# A nanobody against a bacterial DUF4404 protein

The surface this nanobody covers is mostly helical, with hydrophobic side chains flanked by charged ones and a loop along one edge. It belongs to a bacterial DUF4404 domain-containing protein, of which the sequence here may be a single domain.

Target sequence: MIQNTIEKIEERLKKAESLTEENKAELINLLSTLKAEIIELSNTHSEHAESITGFTELSAREATRKEKNPELMKLSLEGLAASVEGFETSHPTLVGVVNRICTALSNLGI

Starting nanobody: EVQLVESGGGVVQPGGSLRLSCVASRIDFDDSVMAWYRQTPGNQRDWLATIFGGTIKLYADSVKGRFTVSRDNAKNTVYLQMNSLRPEDTALYYCRDYDDKYWGQGTLVTVSS

Backbone model:
């Protein structure tokens, strides 16, 4: 379920020793907003909601792993950004929060 | 303990197909991030595809449209369906579990013209 997956992502971020407390707080805040947007989206666009959730989880896992894979990290974030294409007008908060998550995770993947 | 066993490699003509398998001996396979790589002698392993969950599949540009990754969680197995094979696809193919440092032993694919 989408809620369970977001909770898993939050737990992963809280436990990640590679993140500063500032980065954890920012990402957890963004994930809270994302959760609300994805739950609403799932009522009308369930496949998109699942895709956004899955790419967010993969991107978070790749951004927090000890041995980074830059190519997979890049592809994961590109997938996340692409997953909200077409929602810019109808769901601007969703697109905005996804873009902020992509930026935050990209800055960690270096 | 935790092991990855690739199989399904062989010799095939250009344009042919092969299906590789990778069996993982771990309990929480459903949550794993699994990937396929290949390697020619003297070179680094090249990433080909990644599968996570039921819907997330990523491919390198060099194999998009020709290779398909899939998984069977009941069998702890990841598959790589390789179509339209070319001589440059000749390599040792590995699966990887990104949650751990384990690599499989590899399975050889030879595409001979």
């Amino acid at each position: 379920m989408i809620q369970n997956t977001i909770e898993k992502i939050e737990e992963r971020l809280k436990k990640a020793e590679s993140l500063t407390e500032e980065n954890k707080a920012e990402l957890i805040n963004l994930l809270s907003t994302l959760k609300a947007e994805i739950i609403e989206l799932s009522n009308t666009h369930s496949e998109h909601a699942e895709s956004i959730t899955g790419f967010t989880e993969l991107s978070a896992r790749e951004a927090t792993r000890k041995e980074k894979n830059p190519e997979l990290m890049k592809l994961s974030l590109e997938g996340l950004a692409a997953s909200v294409e077409g929602f810019e007008t109808s769901h601007p908060t969703l697109v905005g929060v996804v873009n902020r998550i992509c930026t935050a995770l990209s800055n960690l993947g270096i | 303990e935790v092991q990855l066993v690739e199989s399904g490699g062989g010799v095939v003509q250009p344009g042919g197909s092969l299906r590789l398998s990778c069996v993982a001996s771990r309990i929480d396979f459903d949550d794993s991030v699994m990937a396929w790589y290949r390697q020619t002698p003297g070179n680094q392993r090249d990433w080909l595809a990644t599968i996570f969950g039921g819907t997330i599949k990523l491919y390198a540009d060099s194999v998009k449209g020709r290779f398909t990754v899939s998984r069977d969680n009941a069998k702890n197995t990841v598959y790589l369906q390789m179509n339209s094979l070319r001589p440059e696809d000749t390599a040792l193919y590995y699966c990887r579990d990104y949650d751990d440092k384990y690599w499989g032993q590899g399975t050889l694919v030879t595409v001979s013209s």

Numbering runs sequentially along each chain and follows no antibody scheme. All structures and binding outcomes here are computer predictions, and none has been measured.

At the start, binder V33, W47, T50, F52, I56 and L58 lie against a patch that includes target F55, L58, L72 and L75. Binder D31, D99 and K101 form salt bridges with target K8, R61 and E67, respectively, while binder Y98 rests against target R65 and L72. Each trial mutates the parent, meaning the best design so far, and is compared with it.

## Trial 1: S32A

What S32A does to predicted binding is leave it about where it was. Serine 32 in CDR1 only grazes target R61, and alanine makes no lasting contact, so the hydroxyl appears dispensable. Other contacts are traded without net benefit: binder L58, for example, moves from target F55 to L72. The parent stays.

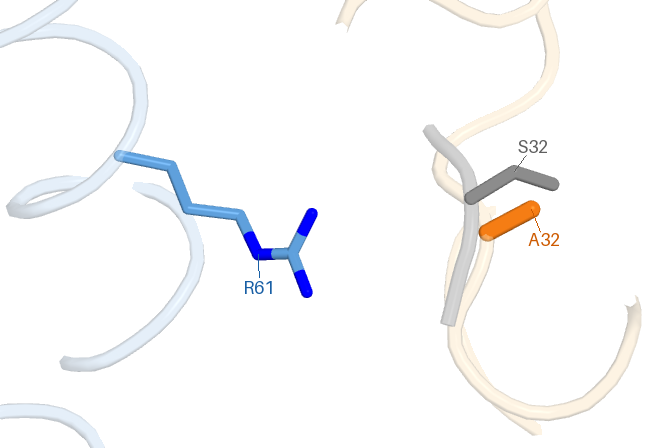
S32A beside target R61, with the old side chain gray, the new one orange and target residues blue, as in all the close-ups. These views use one predicted model apiece and draw its polar contacts as dashes; the discussion ignores those that don't recur across predictions.

## Trial 2: F52R

The F52R change severely hurts predicted binding. In CDR2, the phenylalanine lies against target E57, L58 and R61; with arginine, the binder has no reliable placement. Although arginine could pair with target E57, it would also bring a long, positive side chain close to target R61, a plausible source of repulsion. F52 is kept.

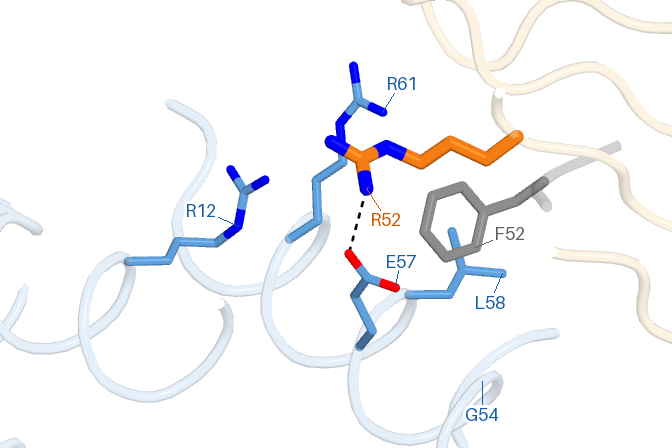
F52R with target R12, G54, E57, L58 and R61.

## Trial 3: Y59I

After Y59I, the binder is expected to show roughly the parent's affinity. Neither tyrosine nor isoleucine at this CDR2 position keeps contact with the target, which probably explains why the ring can go unmissed. The mutation is not adopted.

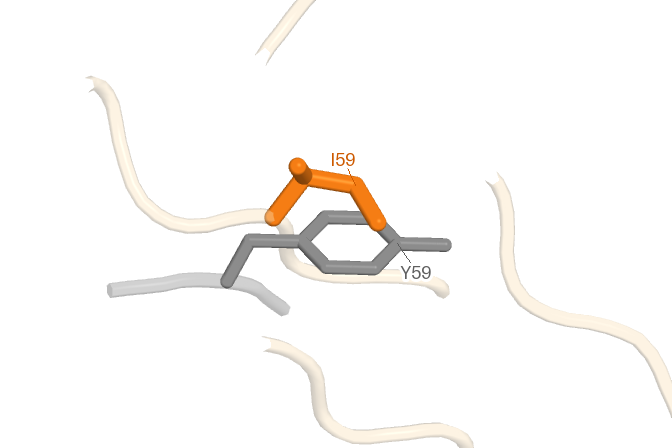
Y59I, with no target residue near enough to draw.

## Trial 4: R96M

If R96M is tested, it is predicted to come out level with the parent. Neither residue at this CDR3 position engages the target steadily, so the positive charge seems to contribute little. Binder F52 loses its packing against target R61 at no evident cost. The parent is unchanged.

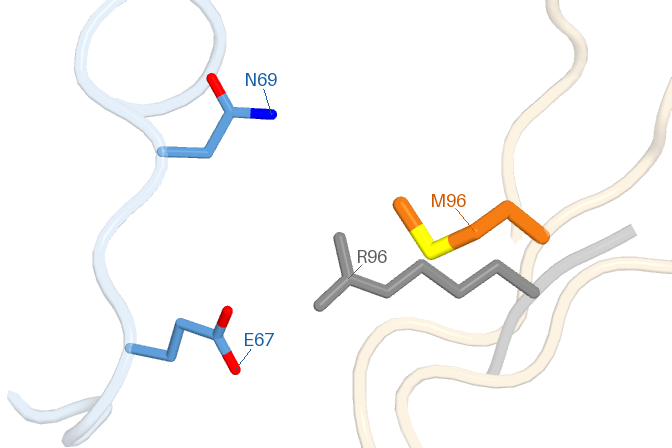
R96M with target E67 and N69.

## Trial 5: D99Y

What D99Y does to computed binding is leave it essentially as is. The CDR3 aspartate forms a salt bridge with target R61. Tyrosine instead hydrogen-bonds to target R61 and E62 and lies against R61 and R65, while binder K101 stops packing on target E67. The new polar and surface contacts apparently make up for the lost ion pair without surpassing it, and D99 stays.

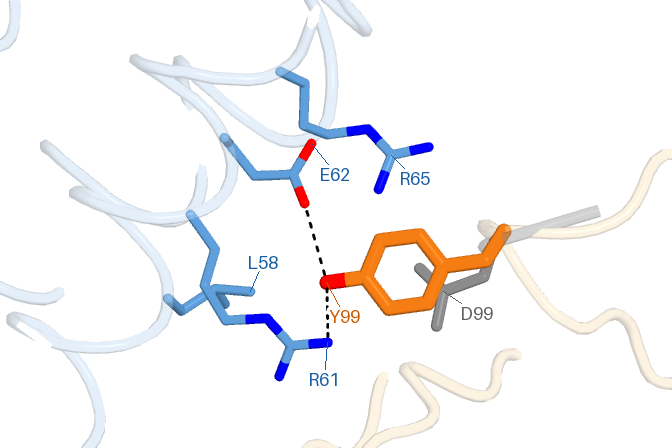
D99Y with target L58, R61, E62 and R65, the old binder laid onto the new pose.

## Trial 6: T50N

The T50N change hurts modelled binding. Threonine 50 in CDR2 packs against target L72, whereas the asparagine variant finds no convincing pose. Threonine offers a methyl group to the leucine, and a polar amide is probably a poorer neighbor for it. T50 is retained.

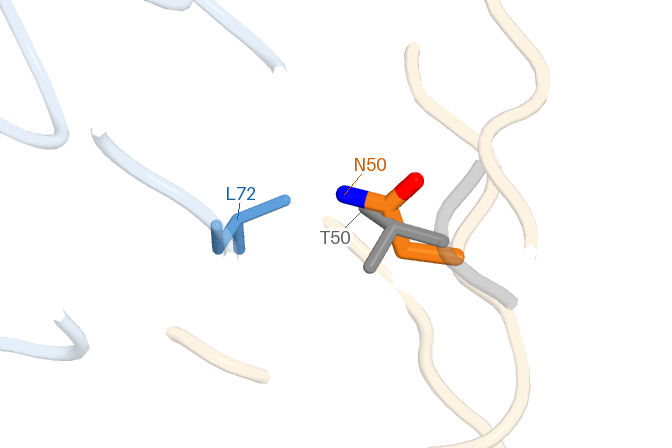
T50N beside target L72.

## Trial 7: D99L

After D99L, the binder shows a large loss in predicted affinity relative to the parent. The salt bridge to target R61 is no longer possible, and no dependable pose emerges. Unlike tyrosine, leucine has no side-chain group that can hydrogen-bond to the arginine, so it likely removes a polar partner and supplies no substitute. It is discarded.

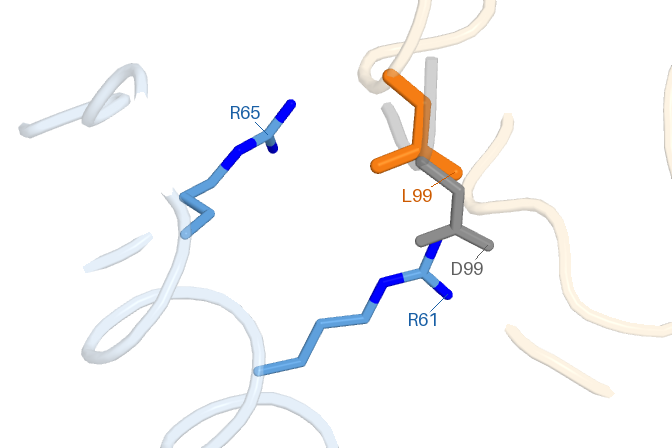
D99L with target R61 and R65.

## Trial 8: D31W

If D31W is tested, it is expected to fall behind the parent. This CDR1 aspartate makes a salt bridge with target K8 and a backbone hydrogen bond to target R61. With tryptophan, the binder's position becomes uncertain. A bulky, neutral ring may fit poorly where a small acid meets basic residues. D31 stays.

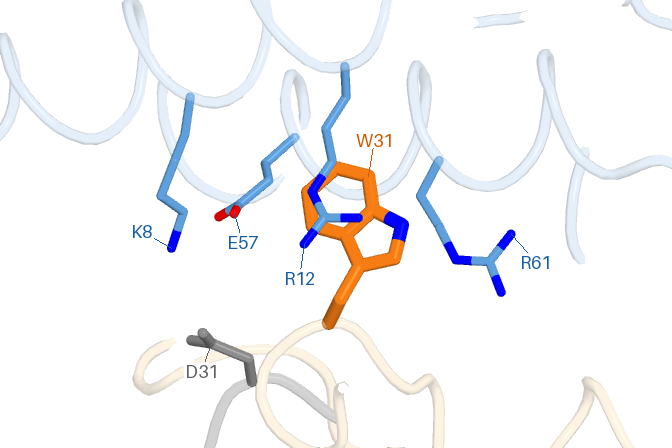
D31W with target K8, R12, E57 and R61.

## Trial 9: D99K

What D99K does to predicted binding is weaken it. A positive side chain replaces the partner of target R61, and the complex cannot be placed with confidence. Like leucine, lysine cannot accept a hydrogen bond from arginine, as aspartate and tyrosine can. Repulsion may contribute, but it cannot be the whole explanation, since neutral leucine fares worse. The parent stands.

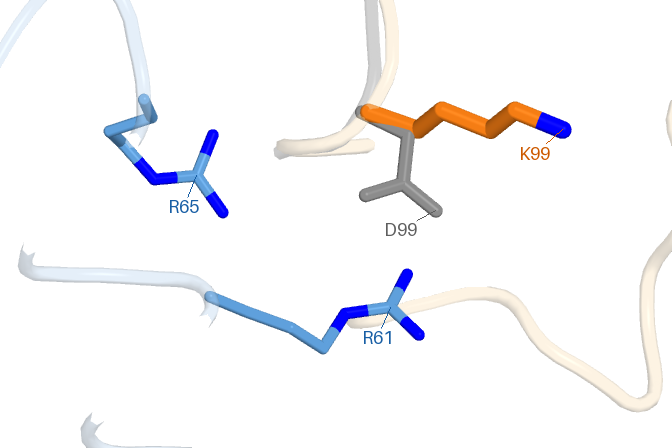
D99K with target R61 and R65, the variant laid onto the earlier design's pose.

## Trial 10: D31E

The D31E change is predicted to hurt binding. Glutamate keeps the charge that pairs with target K8, yet the variant has no well-defined pose. Charge alone therefore seems insufficient: the extra methylene may misplace the carboxylate or disturb the loop that bonds to target R61. Aspartate is kept.

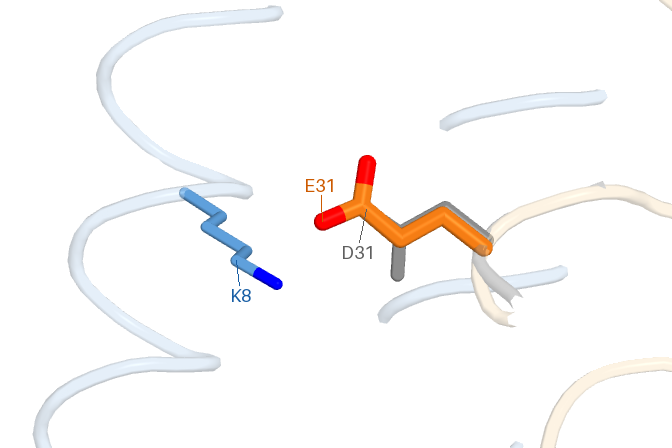
D31E with target K8, the variant laid onto the earlier design's pose.

## Trial 11: T50R

After T50R, the binder is expected to show far lower affinity than the parent. In place of threonine's packing against target L72, there is no trustworthy pose at all. Together with T50N, this suggests a confined, nonpolar site that takes an amide poorly and a long, charged side chain still less well. T50 remains.

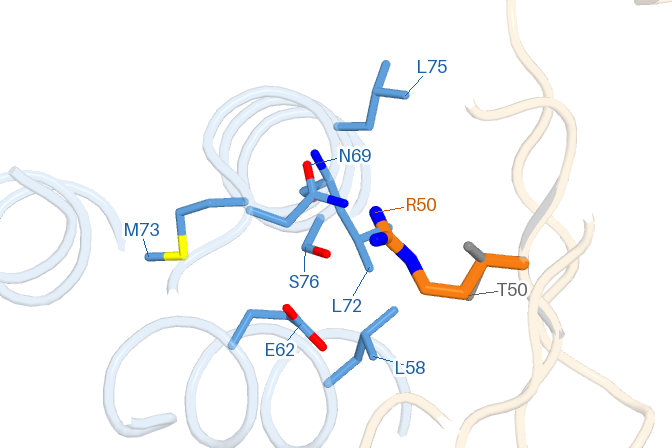
T50R with target L58, E62, N69, L72, M73, L75 and S76, the variant laid onto the earlier design's pose.

## Trial 12: R96Q

If R96Q is tested, it should come out even with the parent, according to the prediction. Arginine has no stable contact, and glutamine merely brushes target R65. The binder shifts, bringing its W47 against target N69 and its L58 against target L72, but loosening the hold of its D31 and F52 on target R61. These exchanges seem to cancel, and R96 stays.

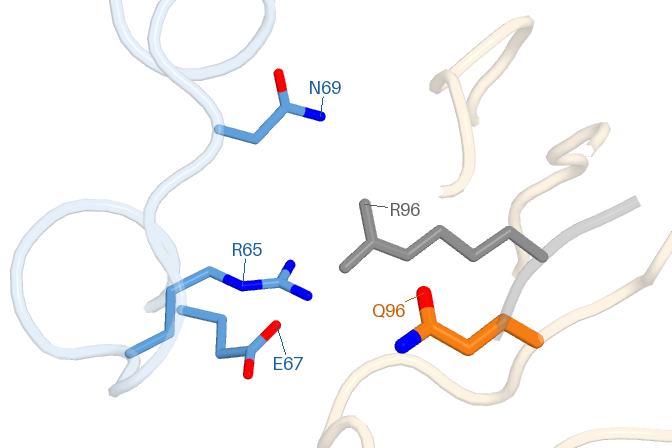
R96Q with target R65, E67 and N69.

## Trial 13: G53N

What G53N does to predicted binding is strengthen it. Neither residue at this CDR2 position makes steady contact with the target. Elsewhere, binder V33 gains packing on target L72, and binder I56 on target S51. Lost are the packing of binder F52 on target R61 and of binder K101 on target E67, along with the backbone bond from binder Y98 to target R65.

These contacts do not clearly explain the gain. Glycine is unusually flexible, so replacing it may steady the loop. The G53N design becomes the parent.

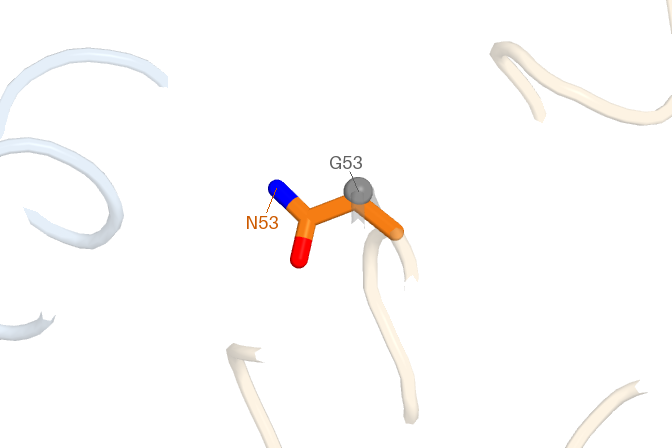
G53N, with no target residue close enough to be shown.

## Trial 14: D31S

The D31S change hurts computed binding. In the new parent, D31 holds the target through its backbone hydrogen bond to target R61; with serine, no reliable pose is found. Serine is small and polar, so avoiding bulk is apparently not enough. Aspartate's charge and shape may both matter, and it is retained.

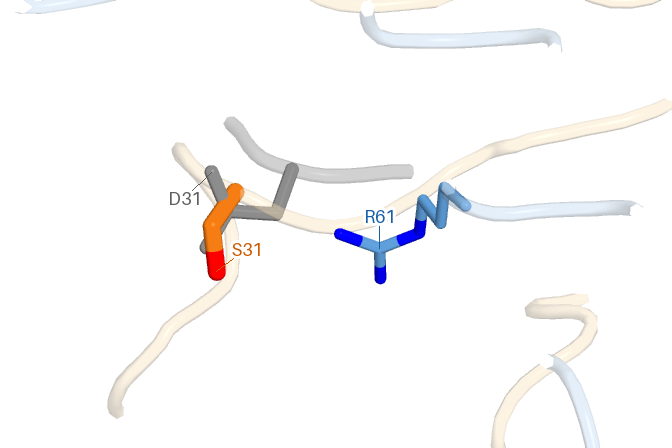
D31S beside target R61.

## Trial 15: D31Y

After D31Y, the binder shows a loss in predicted affinity relative to the parent. Tyrosine preserves the backbone hydrogen bond to target R61, so the contacts do not account for the decline. With tryptophan, glutamate and serine also falling short, the likeliest reading is a preference for a short acid near the target's basic residues. D31 stays.

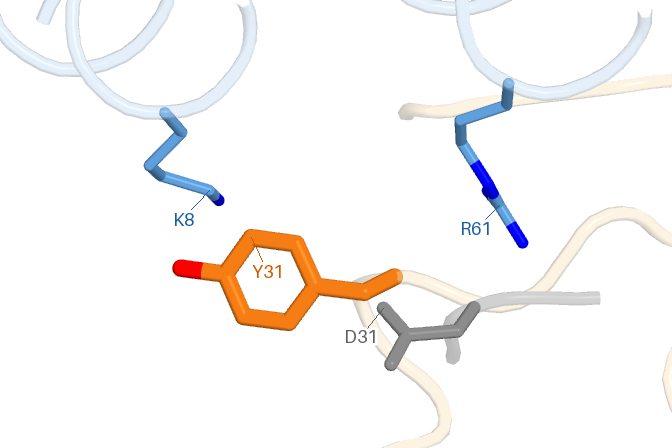
D31Y with target K8 and R61.

## Trial 16: F52N

If F52N is tested, it is expected to come out ahead of the parent. Phenylalanine packs on target E57 and L58, while asparagine only skims target G54 and L58. The binder shifts: its D31 regains the salt bridge to target K8, its V33 moves from target L72 to R61, and its W47 meets target E71. Binder I56 leaves target S51, and binder L58 leaves target F55.

A smaller, neutral residue may let the binder seat itself better, which long, charged arginine would not. F52N is carried forward alongside G53N.

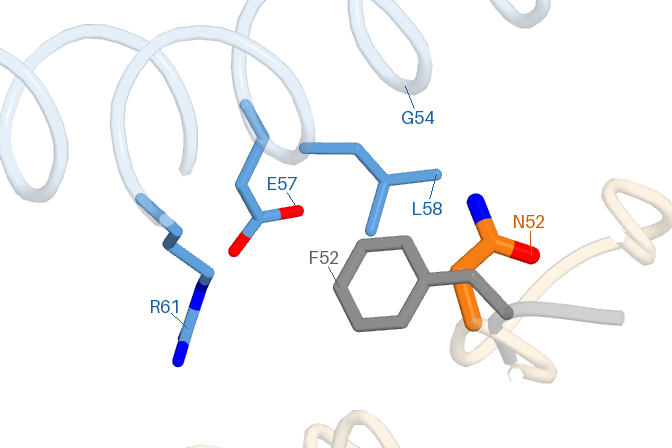
F52N with target G54, E57, L58 and R61.

## Trial 17: Y98Q

What Y98Q does to modelled binding is improve it. In the parent, this CDR3 tyrosine lies against target R61, R65 and L72, hydrogen-bonds to target E62, and makes a backbone hydrogen bond to target R65. Glutamine keeps that backbone bond and adds a side-chain bond to the same arginine, giving up the rest. A flexible amide matched to target R65 may be worth more than the ring's broader contact. Y98Q joins the parent.

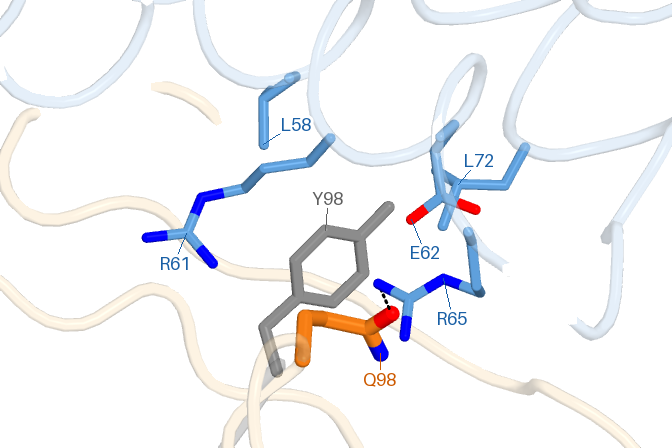
Y98Q with target L58, R61, E62, R65 and L72.

## Trial 18: I56F

The I56F change is predicted to hurt binding badly. Isoleucine 56 in CDR2 nestles against target G54, F55 and L58, whereas phenylalanine leaves the binder without a credible pose. Both are hydrophobic, so shape is the probable cause: the larger, rigid ring may not fit where the branched chain lies close to the helix. I56 is kept.

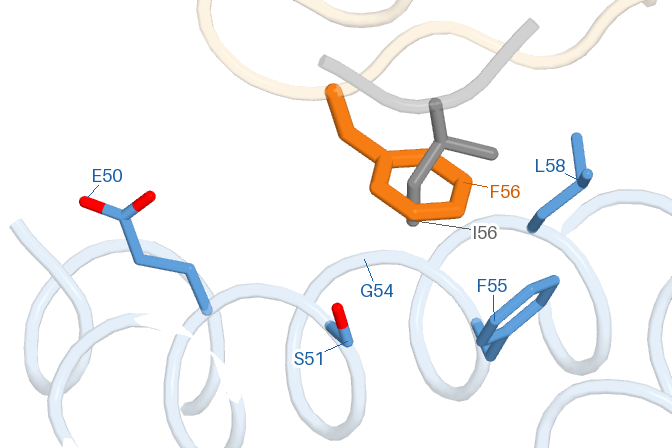
I56F with target E50, S51, G54, F55 and L58.

## What this target wants from a binder

The best design is F52N/G53N/Y98Q. It is predicted to bind far better than the starting nanobody, and its interface is modelled with confidence.

Final sequence: EVQLVESGGGVVQPGGSLRLSCVASRIDFDDSVMAWYRQTPGNQRDWLATINNGTIKLYADSVKGRFTVSRDNAKNTVYLQMNSLRPEDTALYYCRDQDDKYWGQGTLVTVSS

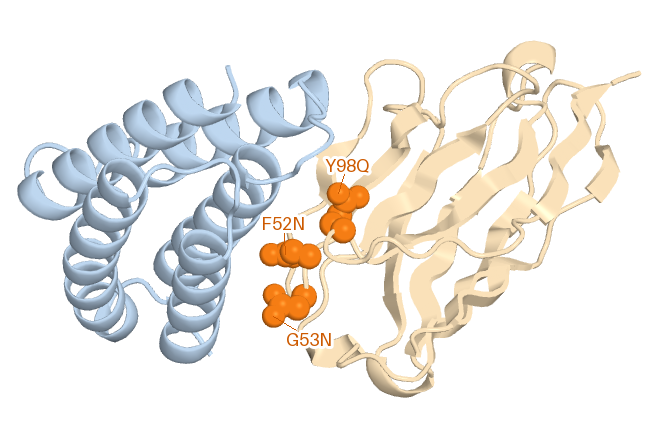
The whole final complex, with the target pale blue, the binder pale orange and the side chains that differ from the start as orange spheres.

The predictions favor close-fitting hydrophobic contact with the target's helices. Binder I56 covers target G54, F55 and L58, and binder V33 meets target L58 and R61. Binder W47 and L58 cover target L72 and L75, although these two positions and V33 are not varied here. Compact side chains look best at binder 50 and 56, where threonine and isoleucine outperform the replacements tried.

Around this patch, the predictions favor acids and hydrogen-bond acceptors facing the target's basic residues. In the final model, binder D99 forms salt bridges with target R12 and R61, binder Q98 hydrogen-bonds to target R65, and binder D31 makes a backbone bond to target K8. Position 31 prefers aspartate even to glutamate, while 99 also accepts tyrosine. Asparagine is favored at binder 52 and 53, probably through indirect effects on seating and loop shape, and the mutations tried at 32, 59 and 96 make little difference.

The changes to avoid, on these predictions, are arginine at binder 50 or 52, asparagine at 50, phenylalanine at 56, leucine or lysine at 99, and replacement of D31. Fit and well-placed polar partners appear to count for more on this surface than side-chain size or extent of contact.